User: What surface of the target does this nanobody cover?

Target: MVTIMSEEILNVKKLVGGESAFAPDYAEQIYSKAEDSIRNKKKITIDFSEINVCPTAFLNIAIGRLFANFSLEQIKEFVILKIPENQTSKFNLVVSVAKEKFKGEH

Starting nanobody: EVQLVESGGGLVQAGGSLRLSCAASGSIYNRIESRWYRQAPGKQRELVASITRDGTTNYVDSVKGRFTISRDNAENTLYLQMNSLKPEDTAVYYCWDWPNIFDDDGYWGQGTQVTVSS

Model: It covers a patch of helices, a strand and a loop on a DUF4325 domain-containing protein from Fibrobacter sp. UWOV1. None of these binders has been made or assayed, so structures and binding effects alike are predictions. Numbering runs sequentially along each chain, not by an antibody scheme.

In the binder's CDR3, F102 sits among target I63, F67, I75, K76, V79, L81 and V95, while I101 lies against target I83, F91, N92 and V95. CDR1 meets the target strand around I80 and L81, and CDR2 reaches toward target E85 and T88. Each candidate is built from the best design so far, called the reference, and compared with it.

User: What does Y29->W in CDR1 do?

Model: It is predicted to weaken binding. The binder's Y29 rests against target I80, and with tryptophan the nanobody has no reliable placement. The larger ring may fit poorly beside the strand. Tyrosine stays.

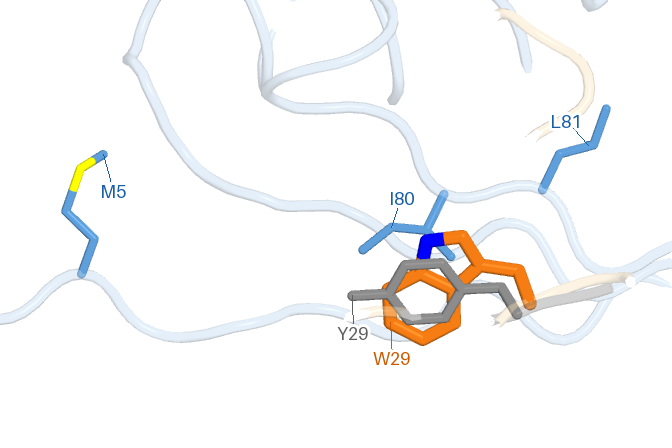
Y29->W is shown with the old side chain in gray, the new one in orange, and target M5, I80 and L81 in blue. These views use one predicted model apiece and draw its polar contacts as dashes; the description keeps to bonds found in a majority of the models.

User: How about I32->K, R53->I and D54->T together?

Model: The combination is expected to hurt. In the reference, binder I32 touches target T88, binder R53 lies against E85 and T88 and hydrogen-bonds to the I83 backbone, and binder D54 only grazes E85. The candidate's position is too uncertain to reveal new contacts, and no single substitution can be blamed. None is kept.

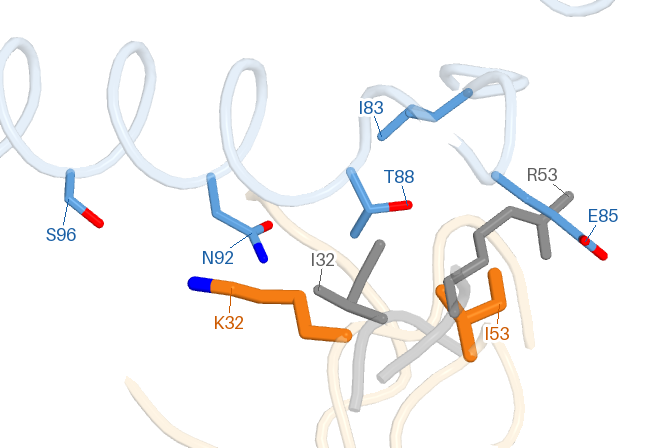
R53->I and I32->K appear with target I83, E85, T88, N92 and S96.

User: And R53->A alone, in CDR2?

Model: This is predicted to strengthen binding, and it becomes the reference. Alanine gives up arginine's hydrogen bond to the target I83 backbone and its contact with E85, but still touches T88. Elsewhere, binder F102 picks up target L72. Perhaps the long, flexible arginine costs more to hold in place than its contacts repay.

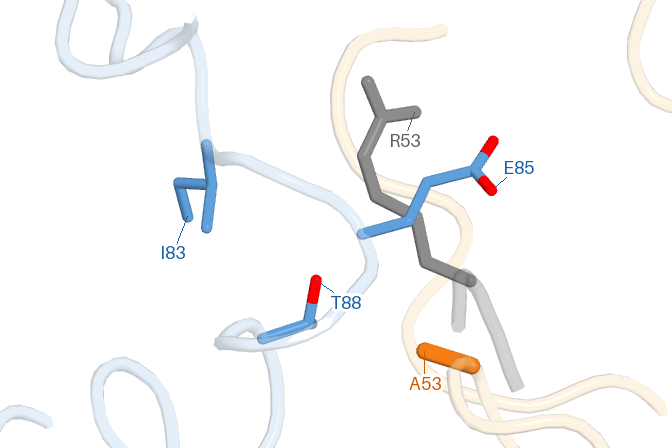
R53->A is shown beside target I83, E85 and T88.

User: What happens with Y29->E?

Model: Binding is predicted to weaken greatly, so the reference stands. The ring that leans on target I80 is gone, and no dependable binding pose emerges. A charged carboxylate is probably a poor partner for that hydrophobic side chain.

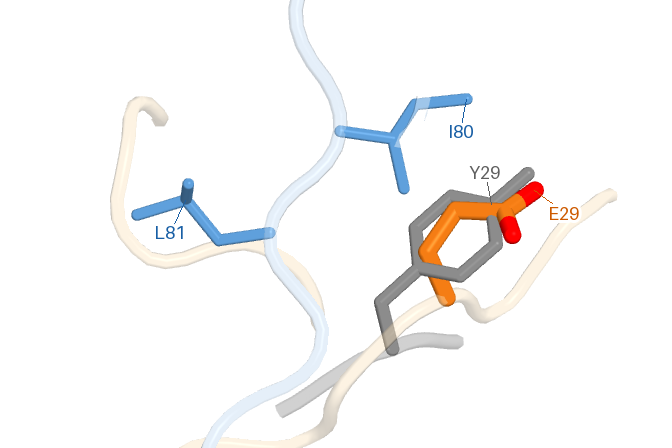
Y29->E is drawn with target I80 and L81.

User: What about P99->V in CDR3?

Model: It is expected to help, and is carried forward with A53. Neither proline nor valine keeps a steady contact with the target, so the effect looks indirect. Relative to the reference, binder N30 gains a hydrogen bond to the target I83 backbone and binder I32 gains contact with T88, both also seen in the starting design. Binder D103 settles against target K76, while F102 loses L72. Removing proline's backbone constraint may let the loop sit more comfortably.

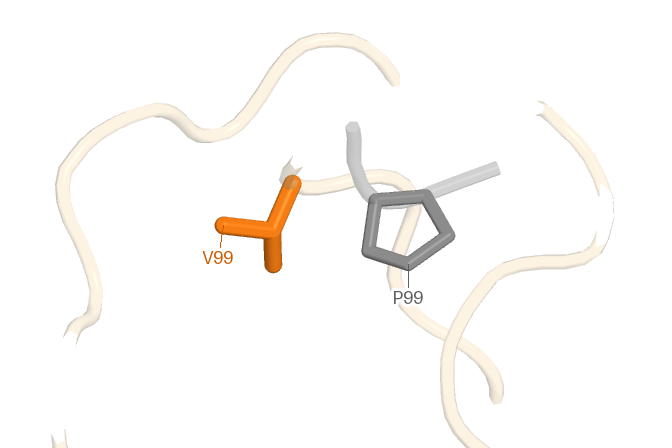
P99->V is shown with no target residue near enough to draw.

User: How does F102->V fare?

Model: It is predicted to be very damaging and is dropped. Valine still touches target F67, I75 and K76, but loses the ring's contacts with I63, V79, L81 and V95. The CDR3 backbone gains hydrogen bonds to target K99, while binder N30 loses its bond to I83 and binder I101 loses L81. The likely lesson is that new polar contacts at the rim do not make up for an underfilled hydrophobic pocket.

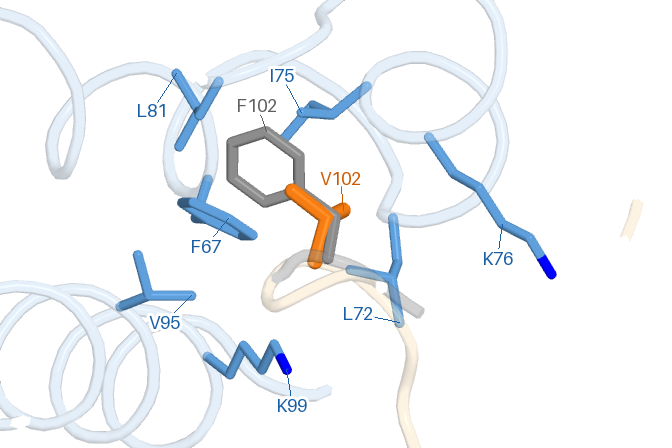
F102->V appears among target F67, L72, I75, K76, L81, V95 and K99.

User: And W98->N, also in CDR3?

Model: That is expected to hurt badly. The binder's W98 lies against target N92, whereas asparagine finds no lasting partner, and binder N30 loses its hydrogen bond to the I83 backbone. The lost contacts seem modest for so large an effect, so the tryptophan may also support the loop's shape. It is retained.

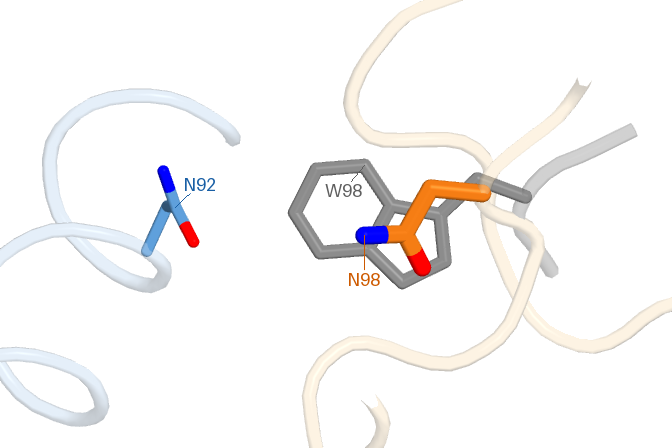
W98->N is shown next to target N92.

User: What does Y29->F do?

Model: It is predicted to be tolerated, with binding about the same, and the reference keeps tyrosine. Phenylalanine preserves the contact with target I80 and also reaches K82. Taken with the tryptophan and glutamate candidates, this suggests that a six-membered aromatic ring suits the site and the hydroxyl matters little.

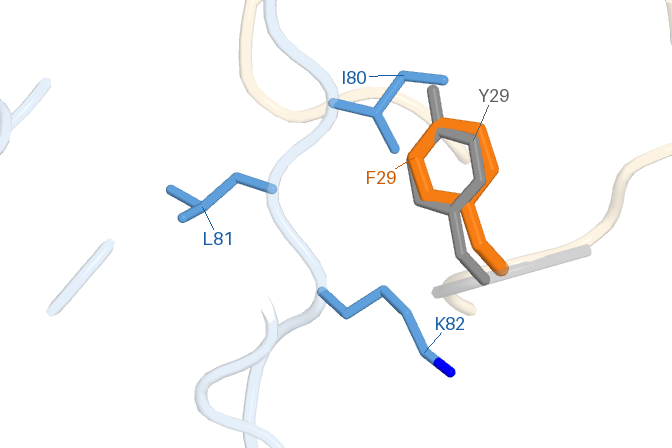
Y29->F is drawn beside target I80, L81 and K82.

User: What about F102->Y?

Model: Predicted binding is essentially unchanged, so phenylalanine stays. Tyrosine keeps much of the pocket, losing target I63 and V95 but adding L72, a hydrogen bond to the V79 backbone, and one from its own backbone to K99. Meanwhile binder N30 lets go of target I83, and binder I101 of L81. The gains and losses appear to cancel.

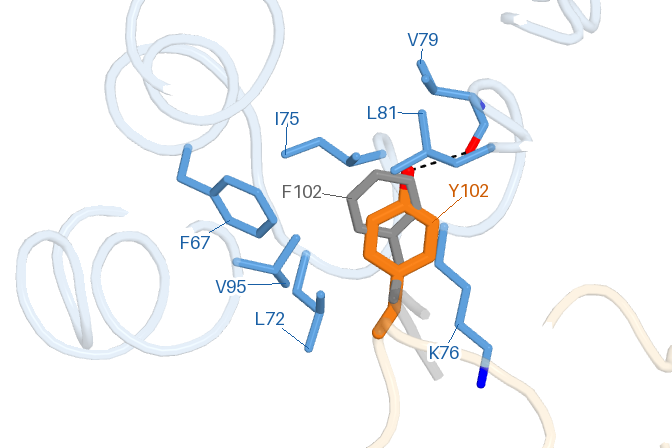
F102->Y appears with target F67, L72, I75, K76, V79, L81 and V95.

User: And I32->L in CDR1?

Model: This is expected to be neutral and is not adopted. Leucine touches target T88 just as isoleucine does, although binder A53 loses its own contact there. Either of these similarly sized aliphatic side chains seems to serve.

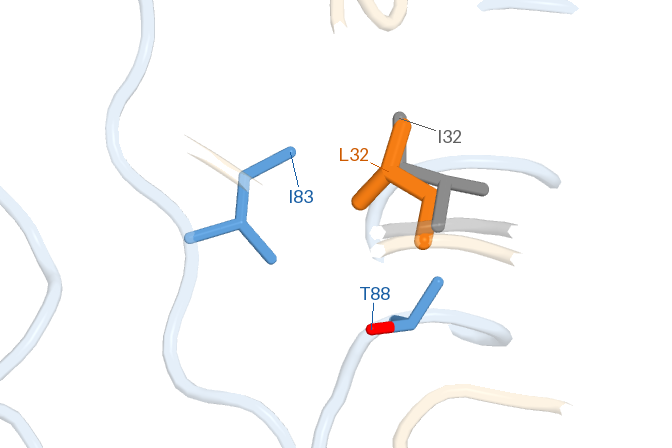
I32->L is shown with target I83 and T88.

User: How does F102->T compare with the reference?

Model: It is predicted to weaken binding sharply and is set aside. Threonine hydrogen-bonds to the target V79 backbone, but of the ring's packing partners it retains only I75 and L81. Binder D103 also loses its salt bridge with target K76, and CDR1 loses contacts with I83 and T88, though the CDR3 backbone gains bonds to K99. As with valine, the side chain is probably too small for the pocket.

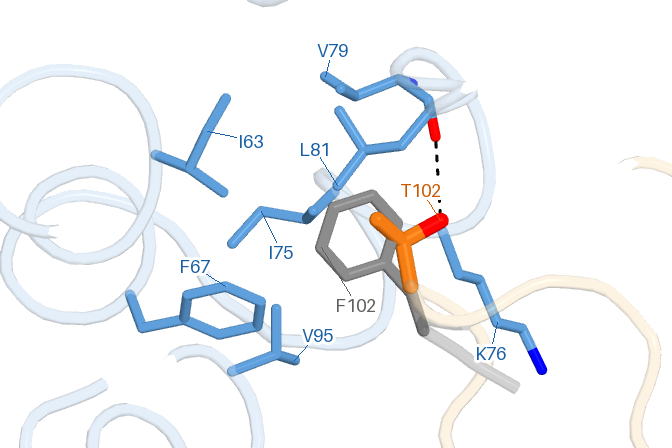
F102->T is drawn among target I63, F67, I75, K76, V79, L81 and V95.

User: What if N30->D, I32->L and I101->V are combined?

Model: Together they are predicted to be highly damaging, and none is kept. The binder's N30 hydrogen-bonds to the backbone of target L81 and I83, while aspartate keeps only I83, perhaps because its side chain cannot donate a hydrogen bond. The shorter V101 holds target L81, I83 and V95 but loses F91 and N92. Binder L32 still touches T88 and is tolerated alone, so suspicion falls on the other two substitutions, which this candidate cannot separate.

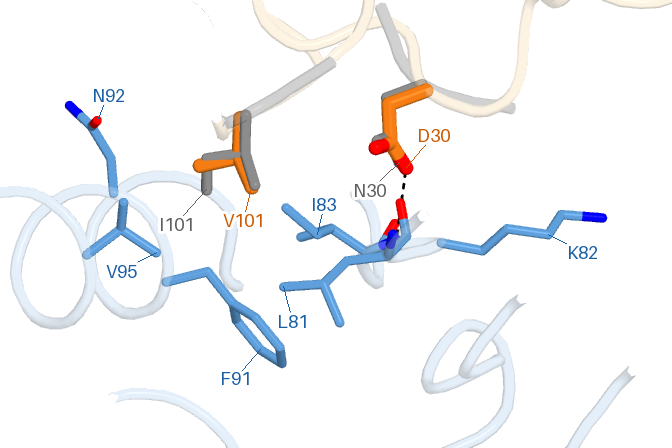
I101->V and N30->D appear with target L81, K82, I83, F91, N92 and V95.

User: What about A53->L, I101->V and F102->H?

Model: This set is expected to hurt severely, leaving the reference as it is. Binder A53 normally touches target T88, while I101 and F102 cover the hydrophobic surface around L81 and V95. The candidate cannot be placed with confidence, so its contacts offer no explanation. A shorter side chain at 101 and a more polar ring at 102 could loosen the packing, and added bulk at 53 may contribute.

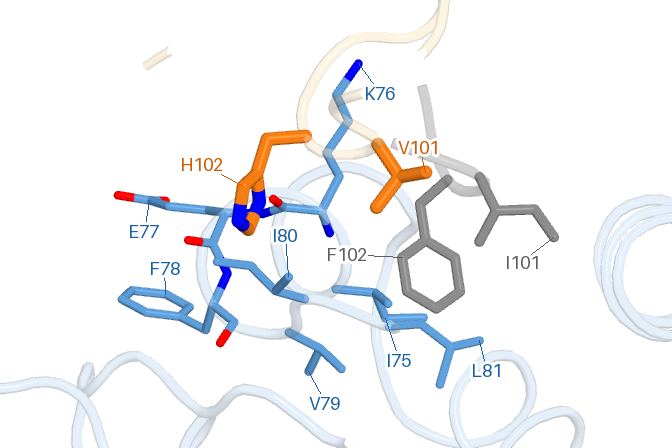
F102->H and I101->V are laid onto the earlier design's pose, beside target I75, K76, E77, F78, V79, I80 and L81.

User: And D54->E, T57->I and N100->H?

Model: This set is predicted to be advantageous, and all three substitutions enter the reference. In CDR2, D54 has no steady partner, but E54 lies against target N86 and S89, hydrogen-bonding to S89 and to the backbone of T88 and S89. Its extra methylene plausibly brings the carboxylate within reach. In CDR3, N100 only brushes target K76, whereas H100 bonds to that residue's backbone and rests against K76 and I80. Binder position 57 makes no stable contact either way, and I101 loses target N92. The new contacts point to E54 and H100, but neither is examined alone here.

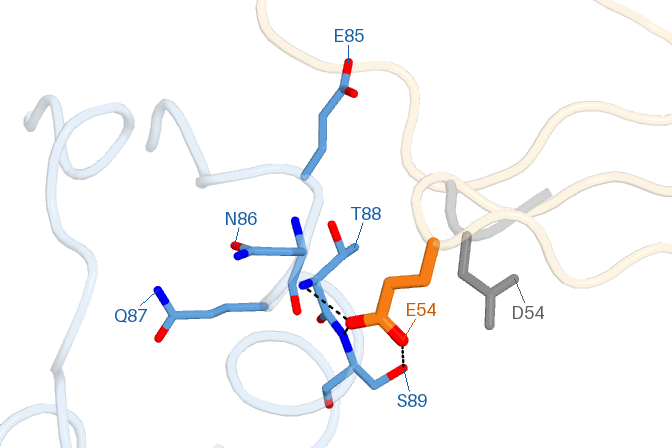
D54->E is shown with target E85, N86, Q87, T88 and S89.

User: What does F102->W do?

Model: Binding is predicted to weaken greatly, so F102 remains. Tryptophan keeps all of phenylalanine's packing partners and adds hydrogen bonds with target V79 and K99, so its own contacts do not explain the result. Elsewhere, despite some gains, binder N30 and H100 lose their bonds to the target backbone at I83 and K76, and W98 loses N92. The bigger ring may push the rest of the interface out of position.

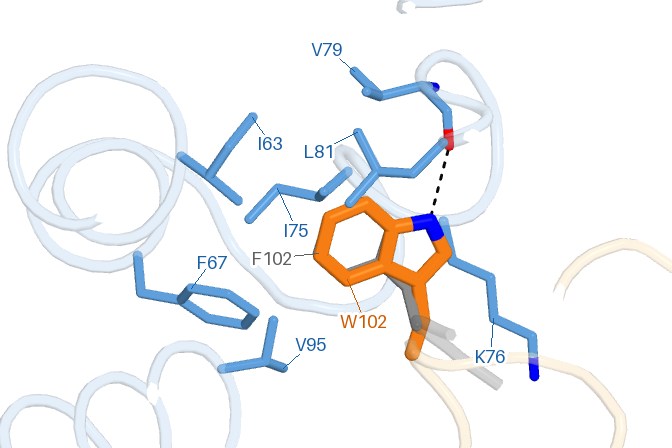
F102->W appears among target I63, F67, I75, K76, V79, L81 and V95.

User: How about Y29->D, F102->D and D104->S?

Model: They are expected to hurt a great deal and are discarded. They remove the ring on target I80, the ring in the pocket, and the salt bridge from binder D104 to target K99, and no trustworthy pose remains. Placing carboxylates against hydrophobic surfaces is probably costly, though each substitution's share is unknown.

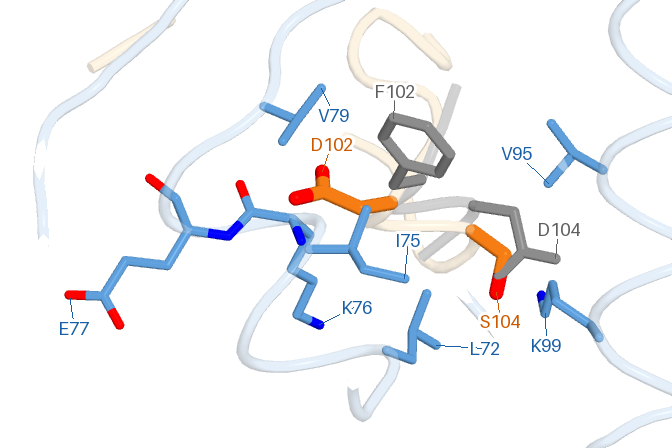
F102->D and D104->S are laid onto the earlier design's pose, near target L72, I75, K76, E77, V79, V95 and K99.

User: And E54->P?

Model: It is predicted to weaken binding, so glutamate stays. Proline merely skims target E85 and T88, giving up the packing against N86 and S89 and the hydrogen bonds to T88 and S89. This supports a contribution from E54 itself, although proline might also distort CDR2.

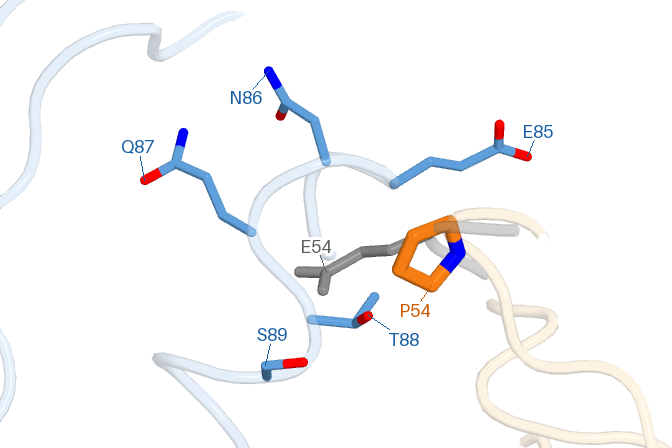
E54->P is drawn with target E85, N86, Q87, T88 and S89.

User: Which design comes out best overall?

Model: The one carrying R53->A, D54->E, T57->I, P99->V and N100->H. It is predicted to bind far better than the starting nanobody, and its interface is modelled with confidence.

Its sequence is: EVQLVESGGGLVQAGGSLRLSCAASGSIYNRIESRWYRQAPGKQRELVASITAEGTINYVDSVKGRFTISRDNAENTLYLQMNSLKPEDTAVYYCWDWVHIFDDDGYWGQGTQVTVSS

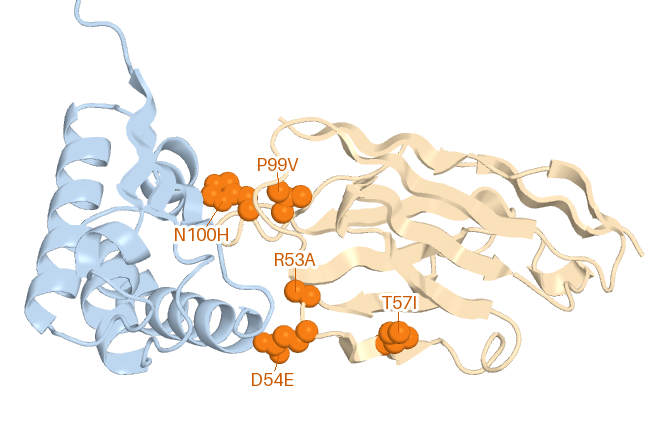
The whole complex shows the target in pale blue and the binder in pale orange, with side chains that differ from the start as orange spheres.

User: What does this target want from a binder?

Model: The predictions favor phenylalanine or tyrosine at binder position 102, filling the pocket around target F67, I75, V79 and L81, with I101 covering the surface beside it. They favor the same rings at position 29 against target I80, tryptophan at 98 against N92, and isoleucine or leucine at 32 against T88. Alanine is preferred to arginine at 53, and valine to proline at 99.

Around that core, the favored design uses polar side chains that reach the target backbone: N30 to L81 and I83, E54 to T88 and S89, and H100 to K76. Binder D103 and D104 pair with target K76 and K99.

The predictions argue against small or oversized side chains at 102, glutamate or tryptophan at 29, asparagine at 98 and proline at 54. They also suggest that an extra hydrogen bond is worth little if it comes at the expense of the pocket's fit or of contacts elsewhere.